Fitting a nanobody to a pentatricopeptide repeat protein

The surface this nanobody covers is a patch of helices and connecting loops on a pentatricopeptide repeat-containing protein from flowering plants (Mesangiospermae). It mixes charged side chains with leucines, prolines and aromatic rings. Every structure and binding effect described here is computed rather than measured.

Target sequence: MFFYRDMLMMLARNRKVDESRQVWEDLKKEEVLFDQHTFGDLVRVYLDSGLPSEAMDIYDEMRRSPDPPLSLPFRVILKGLIPYPELREKVKDDFLELFPDMIVYDPPEDLFEDRESRSESEVE

Starting nanobody: EVQVVESGGGLVQPGGSLRLSCAASGFSLSSSGTYVGWYRQAPGNQHERVAIISSKGSTIYPDSVKGRFTISRDNAKNTGYLQMNSLKSEDTAVYYCATRRKSGFRVEASYWGQGTQVTVSS

The two are predicted to dock like this:
């Protein structure tokens, strides 16, 4: 038997959108609590699976959670939002409002600094 | 008027136990969408979530207290509890009970108690 978190991740990876939506509605009806780390991981799996609309629905539930926000889940989500710049700016604004002392690097610098030869002009 | 009042704090030796109580008035803890939470704050730190329980009994804990602390509630007494076992000096803090109501997708209200001091010291 799958735990709810593991079931949602499996459904997202297999792009079973309608099934994941149904499981999410069941979770809300049963008042299942997820902590902020679990929300971050769920949002990230949906983003990495090419389901940004569904990922943002889960992000909205994360923001409404009775569990207070943590910085690491936001960083996990922001990394997954690199392909979605408008959504990334929204989440970045929320993050900096909650954690004003934190720094978020913009995608071109973040994208190339860790994996390739350094280049100050690597932009399209 | 909605109120929550904490009790049960005190001085205890490391390895000891305490049970905190959160008495609610002016609303029912068993109402759908109602969450009871315990939070703590040591001097110079921000609030840390210690436990949350839903009206249907779902719970979450941070790793720092998991296996040592247990949140529960007693609907007949309209009271939430935090059982704290195997206490450590780093558990020293003011402990706050808070109730939160969620309507649909929005948290509508949070009501906080005044806090109860827990001191773990040899």
């Amino acid at each position: 038997m799958f735990f709810y978190r593991d079931m949602l991740m499996m459904l997202a990876r297999n792009r079973k959108v309608d099934e994941s939506r149904q499981v999410w509605e069941d979770l809300k009806k049963e008042e299942v609590l997820f902590d902020q780390h679990t929300f971050g991981d769920l949002v990230r799996v949906y983003l990495d699976s090419g389901l940004p609309s569904e990922a943002m629905d889960i992000y909205d539930e994360m923001r409404r959670s009775p569990d207070p926000p943590l910085s690491l889940p936001f960083r996990v989500i922001l990394k997954g939002l690199i392909p979605y710049p408008e959504l990334r700016e929204k989440v970045k604004d929320d993050f900096l409002e909650l954690f004003p002392d934190m720094i978020v690097y913009d995608p071109p610098e973040d994208l190339f600094e860790d994996r390739e030869s350094r280049s100050e002009s690597e932009v399209e | 008027e909605v109120q929550v009042v904490e009790s049960g704090g005190g001085l205890v030796q490391p390895g000891g136990s305490l049970r905190l109580s959160c008495a609610a008035s002016g609303f029912s803890l068993s109402s759908s969408g109602t969450y009871v939470g315990w939070y703590r704050q040591a001097p110079g730190n921000q609030h840390e979530r210690v436990a949350i329980i839903s009206s249907k009994g779902s719970t979450i804990y941070p790793d720092s207290v998991k296996g040592r602390f247990t949140i529960s509630r007693d609907n007949a007494k309209n009271t939430g509890y935090l059982q704290m076992n195997s206490l450590k000096s780093e558990d020293t803090a003011v402990y706050y009970c808070a109730t939160r109501r969620k309507s649909g997708f929005r948290v509508e209200a949070s009501y906080w108690g005044q806090g109860t001091q827990v001191t773990v010291s040899s």

Residues are numbered sequentially along each chain, not by an antibody scheme. Each step alters the baseline, the best design so far.

Step 1 makes I60T in the binder's CDR2 loop and F105T in CDR3, and the predicted interaction suffers. Both substitutions trade a hydrophobic side chain for a small polar one. Neither design can be placed reliably on the target, so contacts cannot explain the loss. The starting sequence stays.

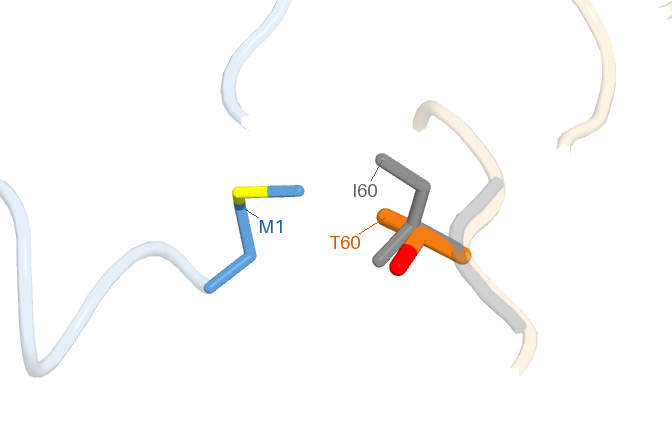
I60T near target M1, with the old binder laid onto the new pose, the old side chain gray, the new orange and target residues blue. Only one of the repeated predictions is pictured each time, with dashes for its possible hydrogen bonds; some don't hold up in repeat predictions, and the text doesn't count them.

Step 2 introduces S58N in CDR2 and R100F in CDR3. Once they are in the sequence, affinity is expected to be much higher. The binder now settles into a definite position: N58 hydrogen-bonds to the backbone of target E30 and E31, and F100 rests on target P66. An aromatic face plausibly suits proline's nonpolar ring better than a charged arginine does. Both substitutions are kept.

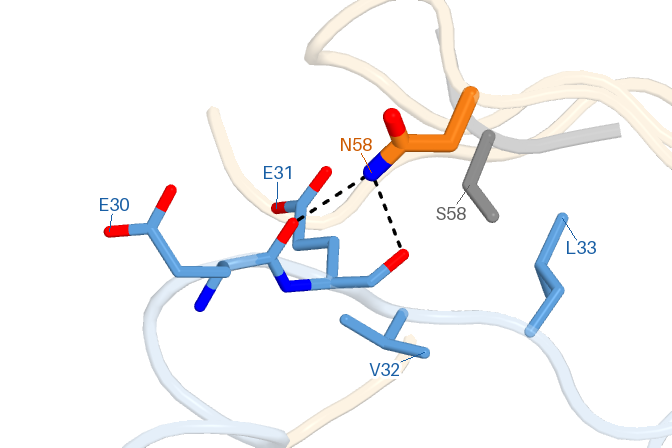
S58N beside target E30, E31, V32 and L33.

Carrying I60Q and F105W in step 3, the binder is predicted to bind better than the baseline. I60 lay against target L33, F34 and D35, whereas Q60 hydrogen-bonds to the L33 backbone. W105 keeps the old ring's contacts with target W24, K28 and E61 and reaches L27. In the binder framework, Y39 moves its hydrogen bond from the target's P66 backbone to D67, and Q46 meets target L70. This pair also joins the baseline.

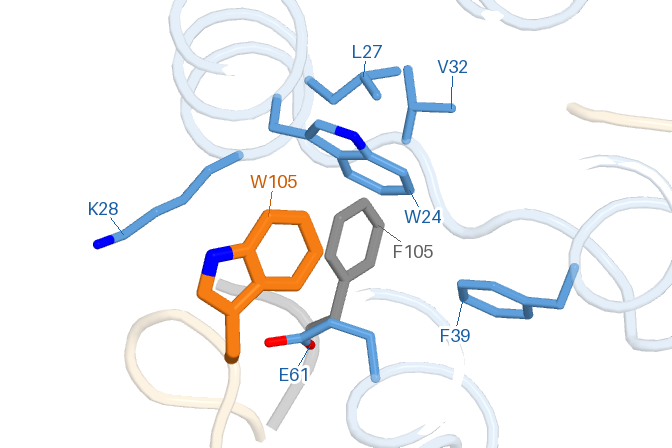
F105W among target W24, L27, K28 and E61.

Step 4 tries Q60L and F100W. Judged against the baseline, the modelled hold is looser. W100 still sits on target P66. L60 touches target M1, L33 and D35, but its side chain cannot form the hydrogen bond to the L33 backbone, which may be worth more than the added packing. Binder Y39 also loses target D67. The pair is dropped.

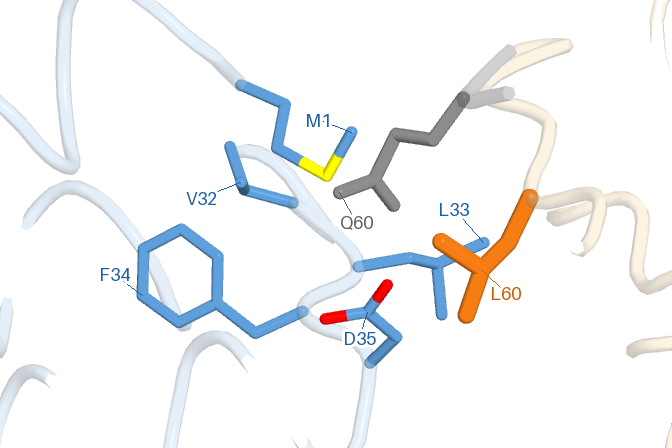
Q60L with target M1 and V32 to D35.

In step 5, F100W and G104W greatly weaken the predicted association, and the binder has no dependable placement. In the baseline, F100 covers target P66 and G104 grazes target K28. Two bulky indoles may crowd CDR3, or the loop may need glycine's flexibility. Neither is kept.

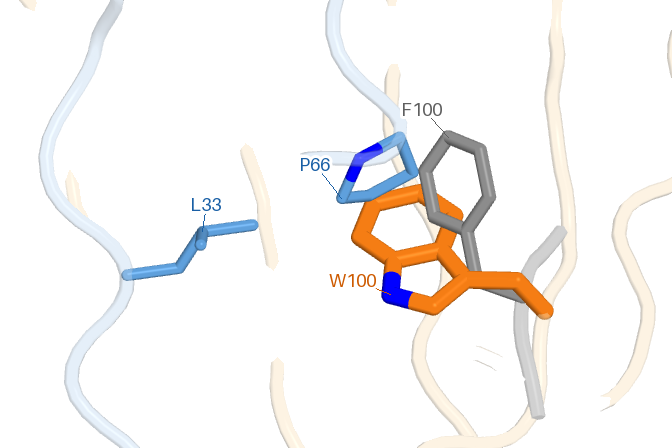
F100W near target L33 and P66.

Step 6 restores two starting residues with N58S and W105F, and the computed interaction is essentially unaffected. S58 loses the bond to the target's E30 backbone and only brushes M1, while F105 keeps target W24, K28 and E61 but not L27. This suggests that the earlier gains owe more to F100 and Q60, although the two reversions could offset each other. The baseline retains N58 and W105.

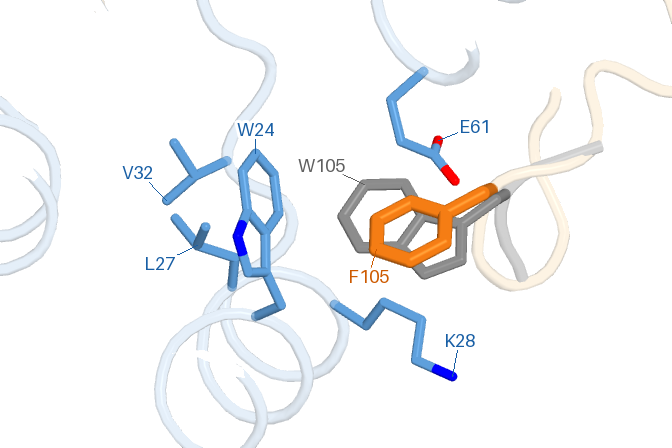
W105F among target W24, L27, K28 and E61.

Once G33R in CDR1 and S54D in CDR2 are introduced in step 7, expected affinity is far lower. G33 lay at the edge of target E31, and S54 hydrogen-bonded to it. The variant has no trustworthy position, but aspartate would plausibly repel that glutamate, and arginine needs far more room than glycine. Both are discarded.

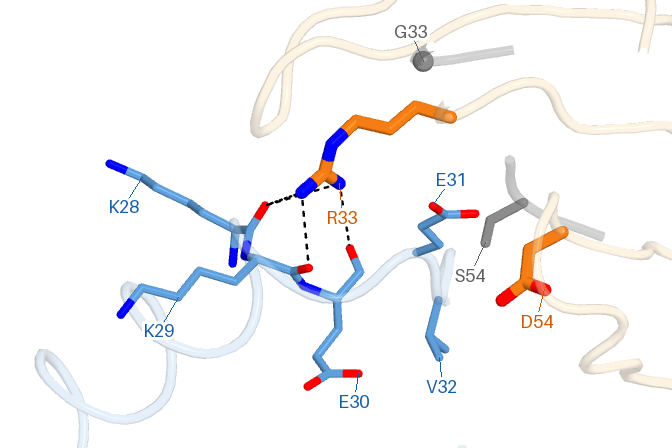
G33R and S54D by target K28 to V32.

Carrying G33E and F100R in step 8, the binder is predicted to bind much worse, again without a settled placement. E33 puts a negative charge where glycine bordered target E31, and R100 removes the ring that covered target P66. Either could be responsible, and the baseline stands.

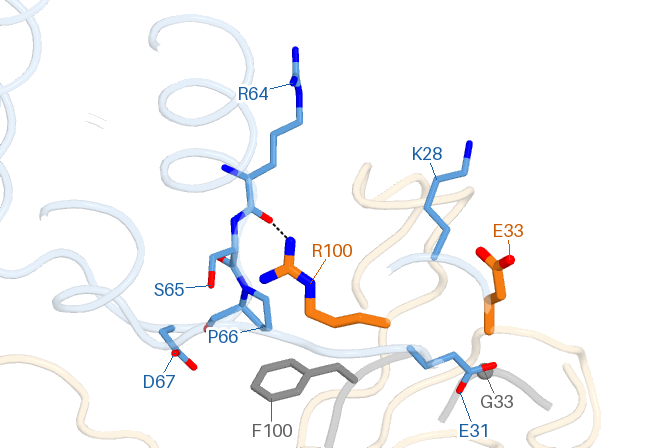
F100R and G33E with target K28, E31 and R64 to D67.

Step 9 combines S55R in CDR2 with R101W in CDR3, and the modelled hold is far looser. S55 hydrogen-bonds to target E31 through both backbone and hydroxyl, whereas R55 hardly reaches it despite the complementary charge. Binder position 101 makes no lasting target contact in either form. The lost bonds are the likelier cause, though tryptophan could disturb CDR3. The pair is rejected.

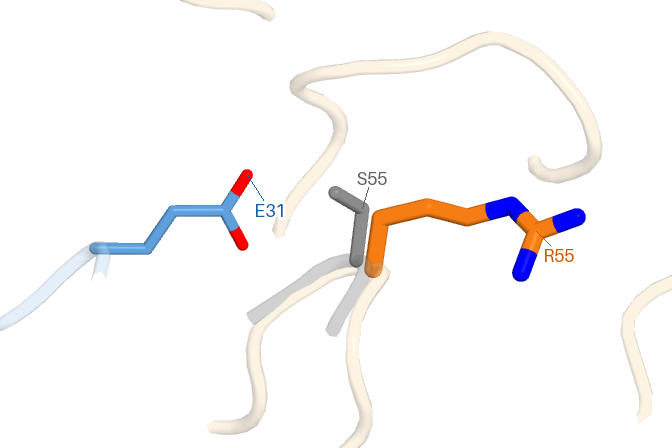
S55R beside target E31.

Relative to the baseline, Y35F in CDR1 and V107L in CDR3 strengthen the predicted association in step 10. Their partners do not change: position 35 lies against target E31 and position 107 against target P66. Binder S54 even loses its hydrogen bond to E31, so the contacts do not explain the gain. Leucine may fit the proline more closely, or the ring at 35 may be easier to bury without its hydroxyl. Both are carried forward.

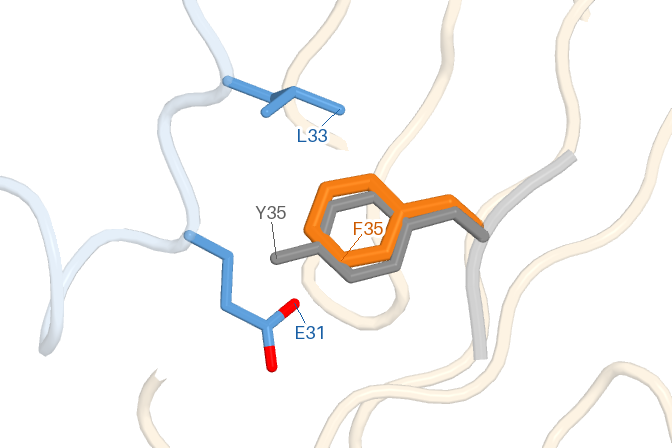
Y35F with target E31 and L33.

With Q60D and W105Y in step 11, the computed interaction suffers badly. The binder sits differently: position 60 leaves target M1 and the L33 backbone to touch M10 and form a salt bridge with R13. Position 105 leaves target W24, K28 and E61 and merely skims D26. The new salt bridge apparently cannot make up for the old arrangement, and the baseline stays.

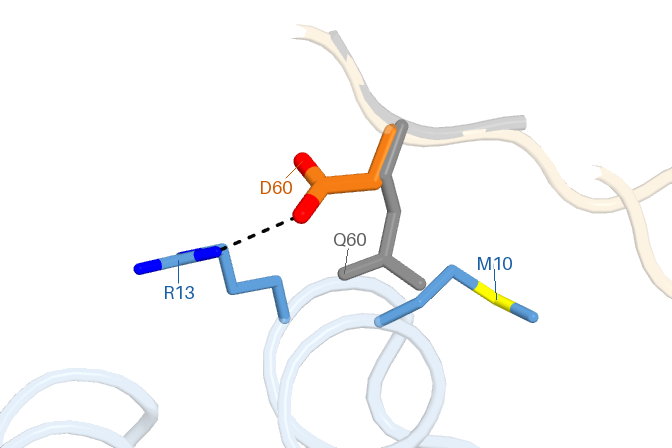
Q60D near target M10 and R13, with the old binder laid onto the new pose.

Once step 12 adds G104E and L107F, affinity is expected to be much lower. G104 lightly touched target K28, but E104 finds no stable partner, not even that lysine. F107 keeps target P66 and adds L33. Little contact is lost, so the cause may be strain from replacing glycine or from fitting a larger ring. Neither is adopted.

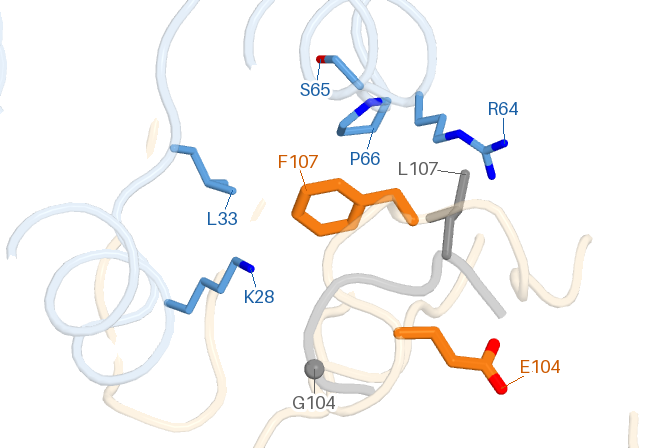
L107F and G104E with target K28, L33 and R64 to P66.

Carrying F100Y and K102Y in step 13, the binder is predicted to bind about as well as the baseline. Y100 rests on target P66 as phenylalanine did, so the hydroxyl seems tolerated. Y102 stays peripheral, glancing off target P66 as well as L33, and binder W105 loses target E61. The baseline is unchanged.

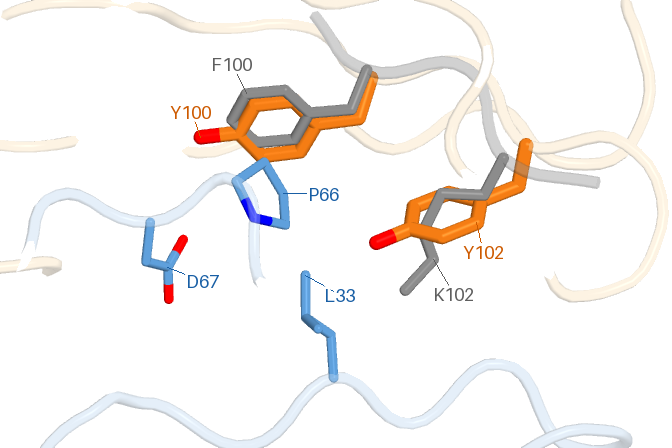
F100Y and K102Y near target L33, P66 and D67.

Step 14 makes S55Y and F100L. Judged against the baseline, the modelled hold is much looser, and no reliable complex emerges. Tyrosine is probably too long to reproduce serine's bonds to target E31, and leucine offers target P66 no aromatic face. Both are set aside.

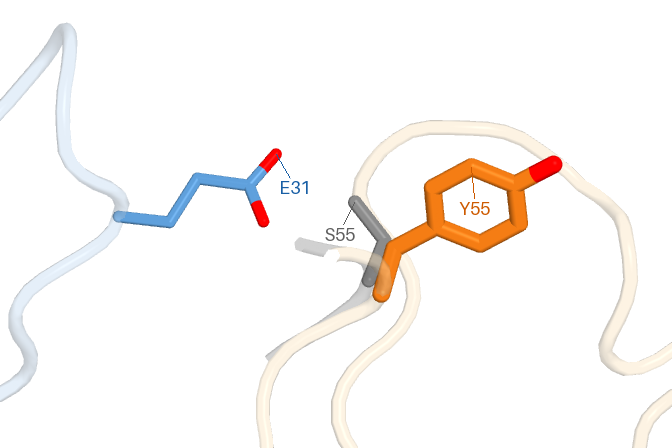
S55Y by target E31, with the variant laid onto the earlier design's pose.

In step 15, Q60F and F100W sharply weaken the predicted association. F60 touches target M1 and V32 but forfeits the bond to the L33 backbone, while W100 adds target L33 to its P66 contact. As in step 4, extra packing accompanies a loss. Tryptophan at 100 may share the blame, since each variant bearing it fares worse. The baseline holds.

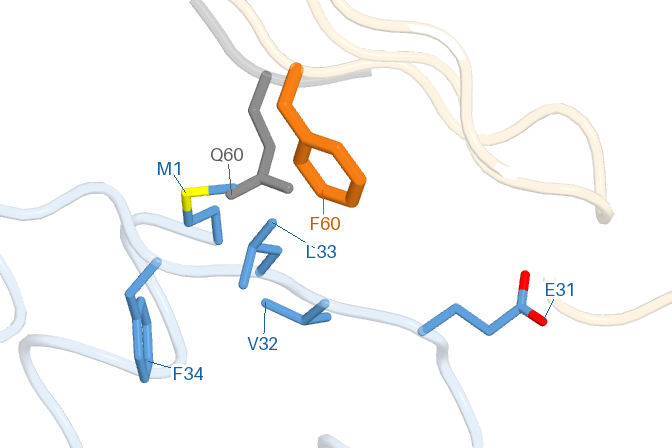
Q60F with target M1 and E31 to F34.

With G33R and W105Q in step 16, the computed interaction suffers. R33 makes no more than glycine's faint contact with target E31. Q105 keeps target K28 but loses W24 and E61, which suggests that this site needs a broad ring. Because the binder still docks with R33, S54D becomes the stronger suspect in step 7. Neither substitution is kept.

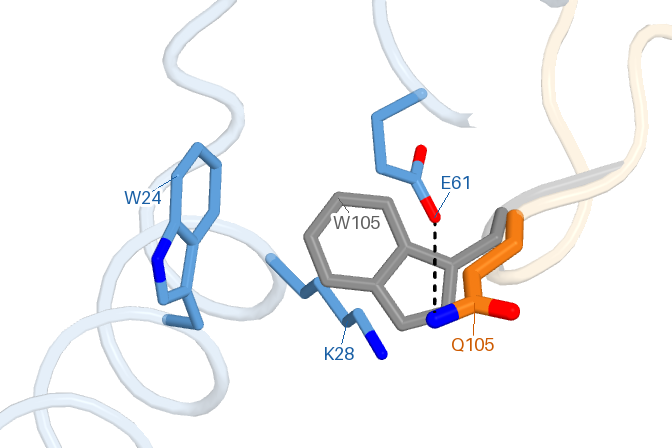
W105Q among target W24, K28 and E61.

The best design is the one from step 10, which carries Y35F, S58N, I60Q, R100F, F105W and V107L and is predicted to bind far better than the start.

Final nanobody: EVQVVESGGGLVQPGGSLRLSCAASGFSLSSSGTFVGWYRQAPGNQHERVAIISSKGNTQYPDSVKGRFTISRDNAKNTGYLQMNSLKSEDTAVYYCATFRKSGWRLEASYWGQGTQVTVSS

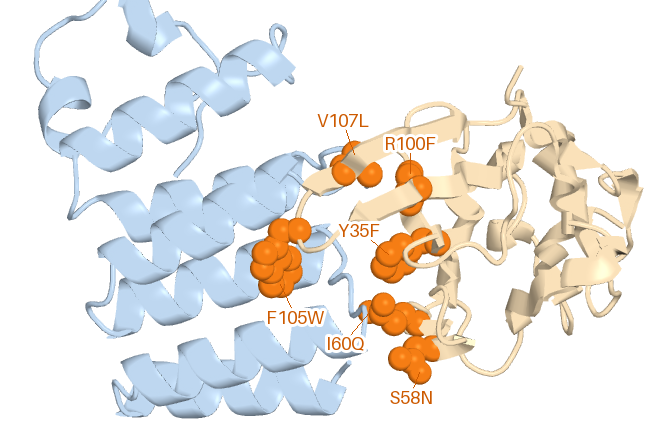
The final complex, with the target pale blue, the binder pale orange and the side chains changed from the start as orange spheres.

On this target, the predictions favor nonpolar cover for P66, with phenylalanine or tyrosine at binder position 100 and leucine at 107, the latter tested together with F35. They favor tryptophan or phenylalanine at 105 against target W24, K28 and E61. In CDR2 they favor well-placed hydrogen bonds, from glutamine at 60 to the target's L33 backbone and from serine at 55 to target E31, while position 58 appears more forgiving.

The binder framework, never varied here, completes the modelled interface. Its Y39 and R49 engage target D67, its H47 and W112 lie on target P68, and its Q46 meets target L70 and S71.

The predictions disfavor acidic residues at binder positions 33, 54 and 60, bulk at 55, hydrophobic residues at 60, tryptophan, leucine or arginine at 100, and replacement of G104. Because the substitutions come in pairs, each of these preferences remains an inference.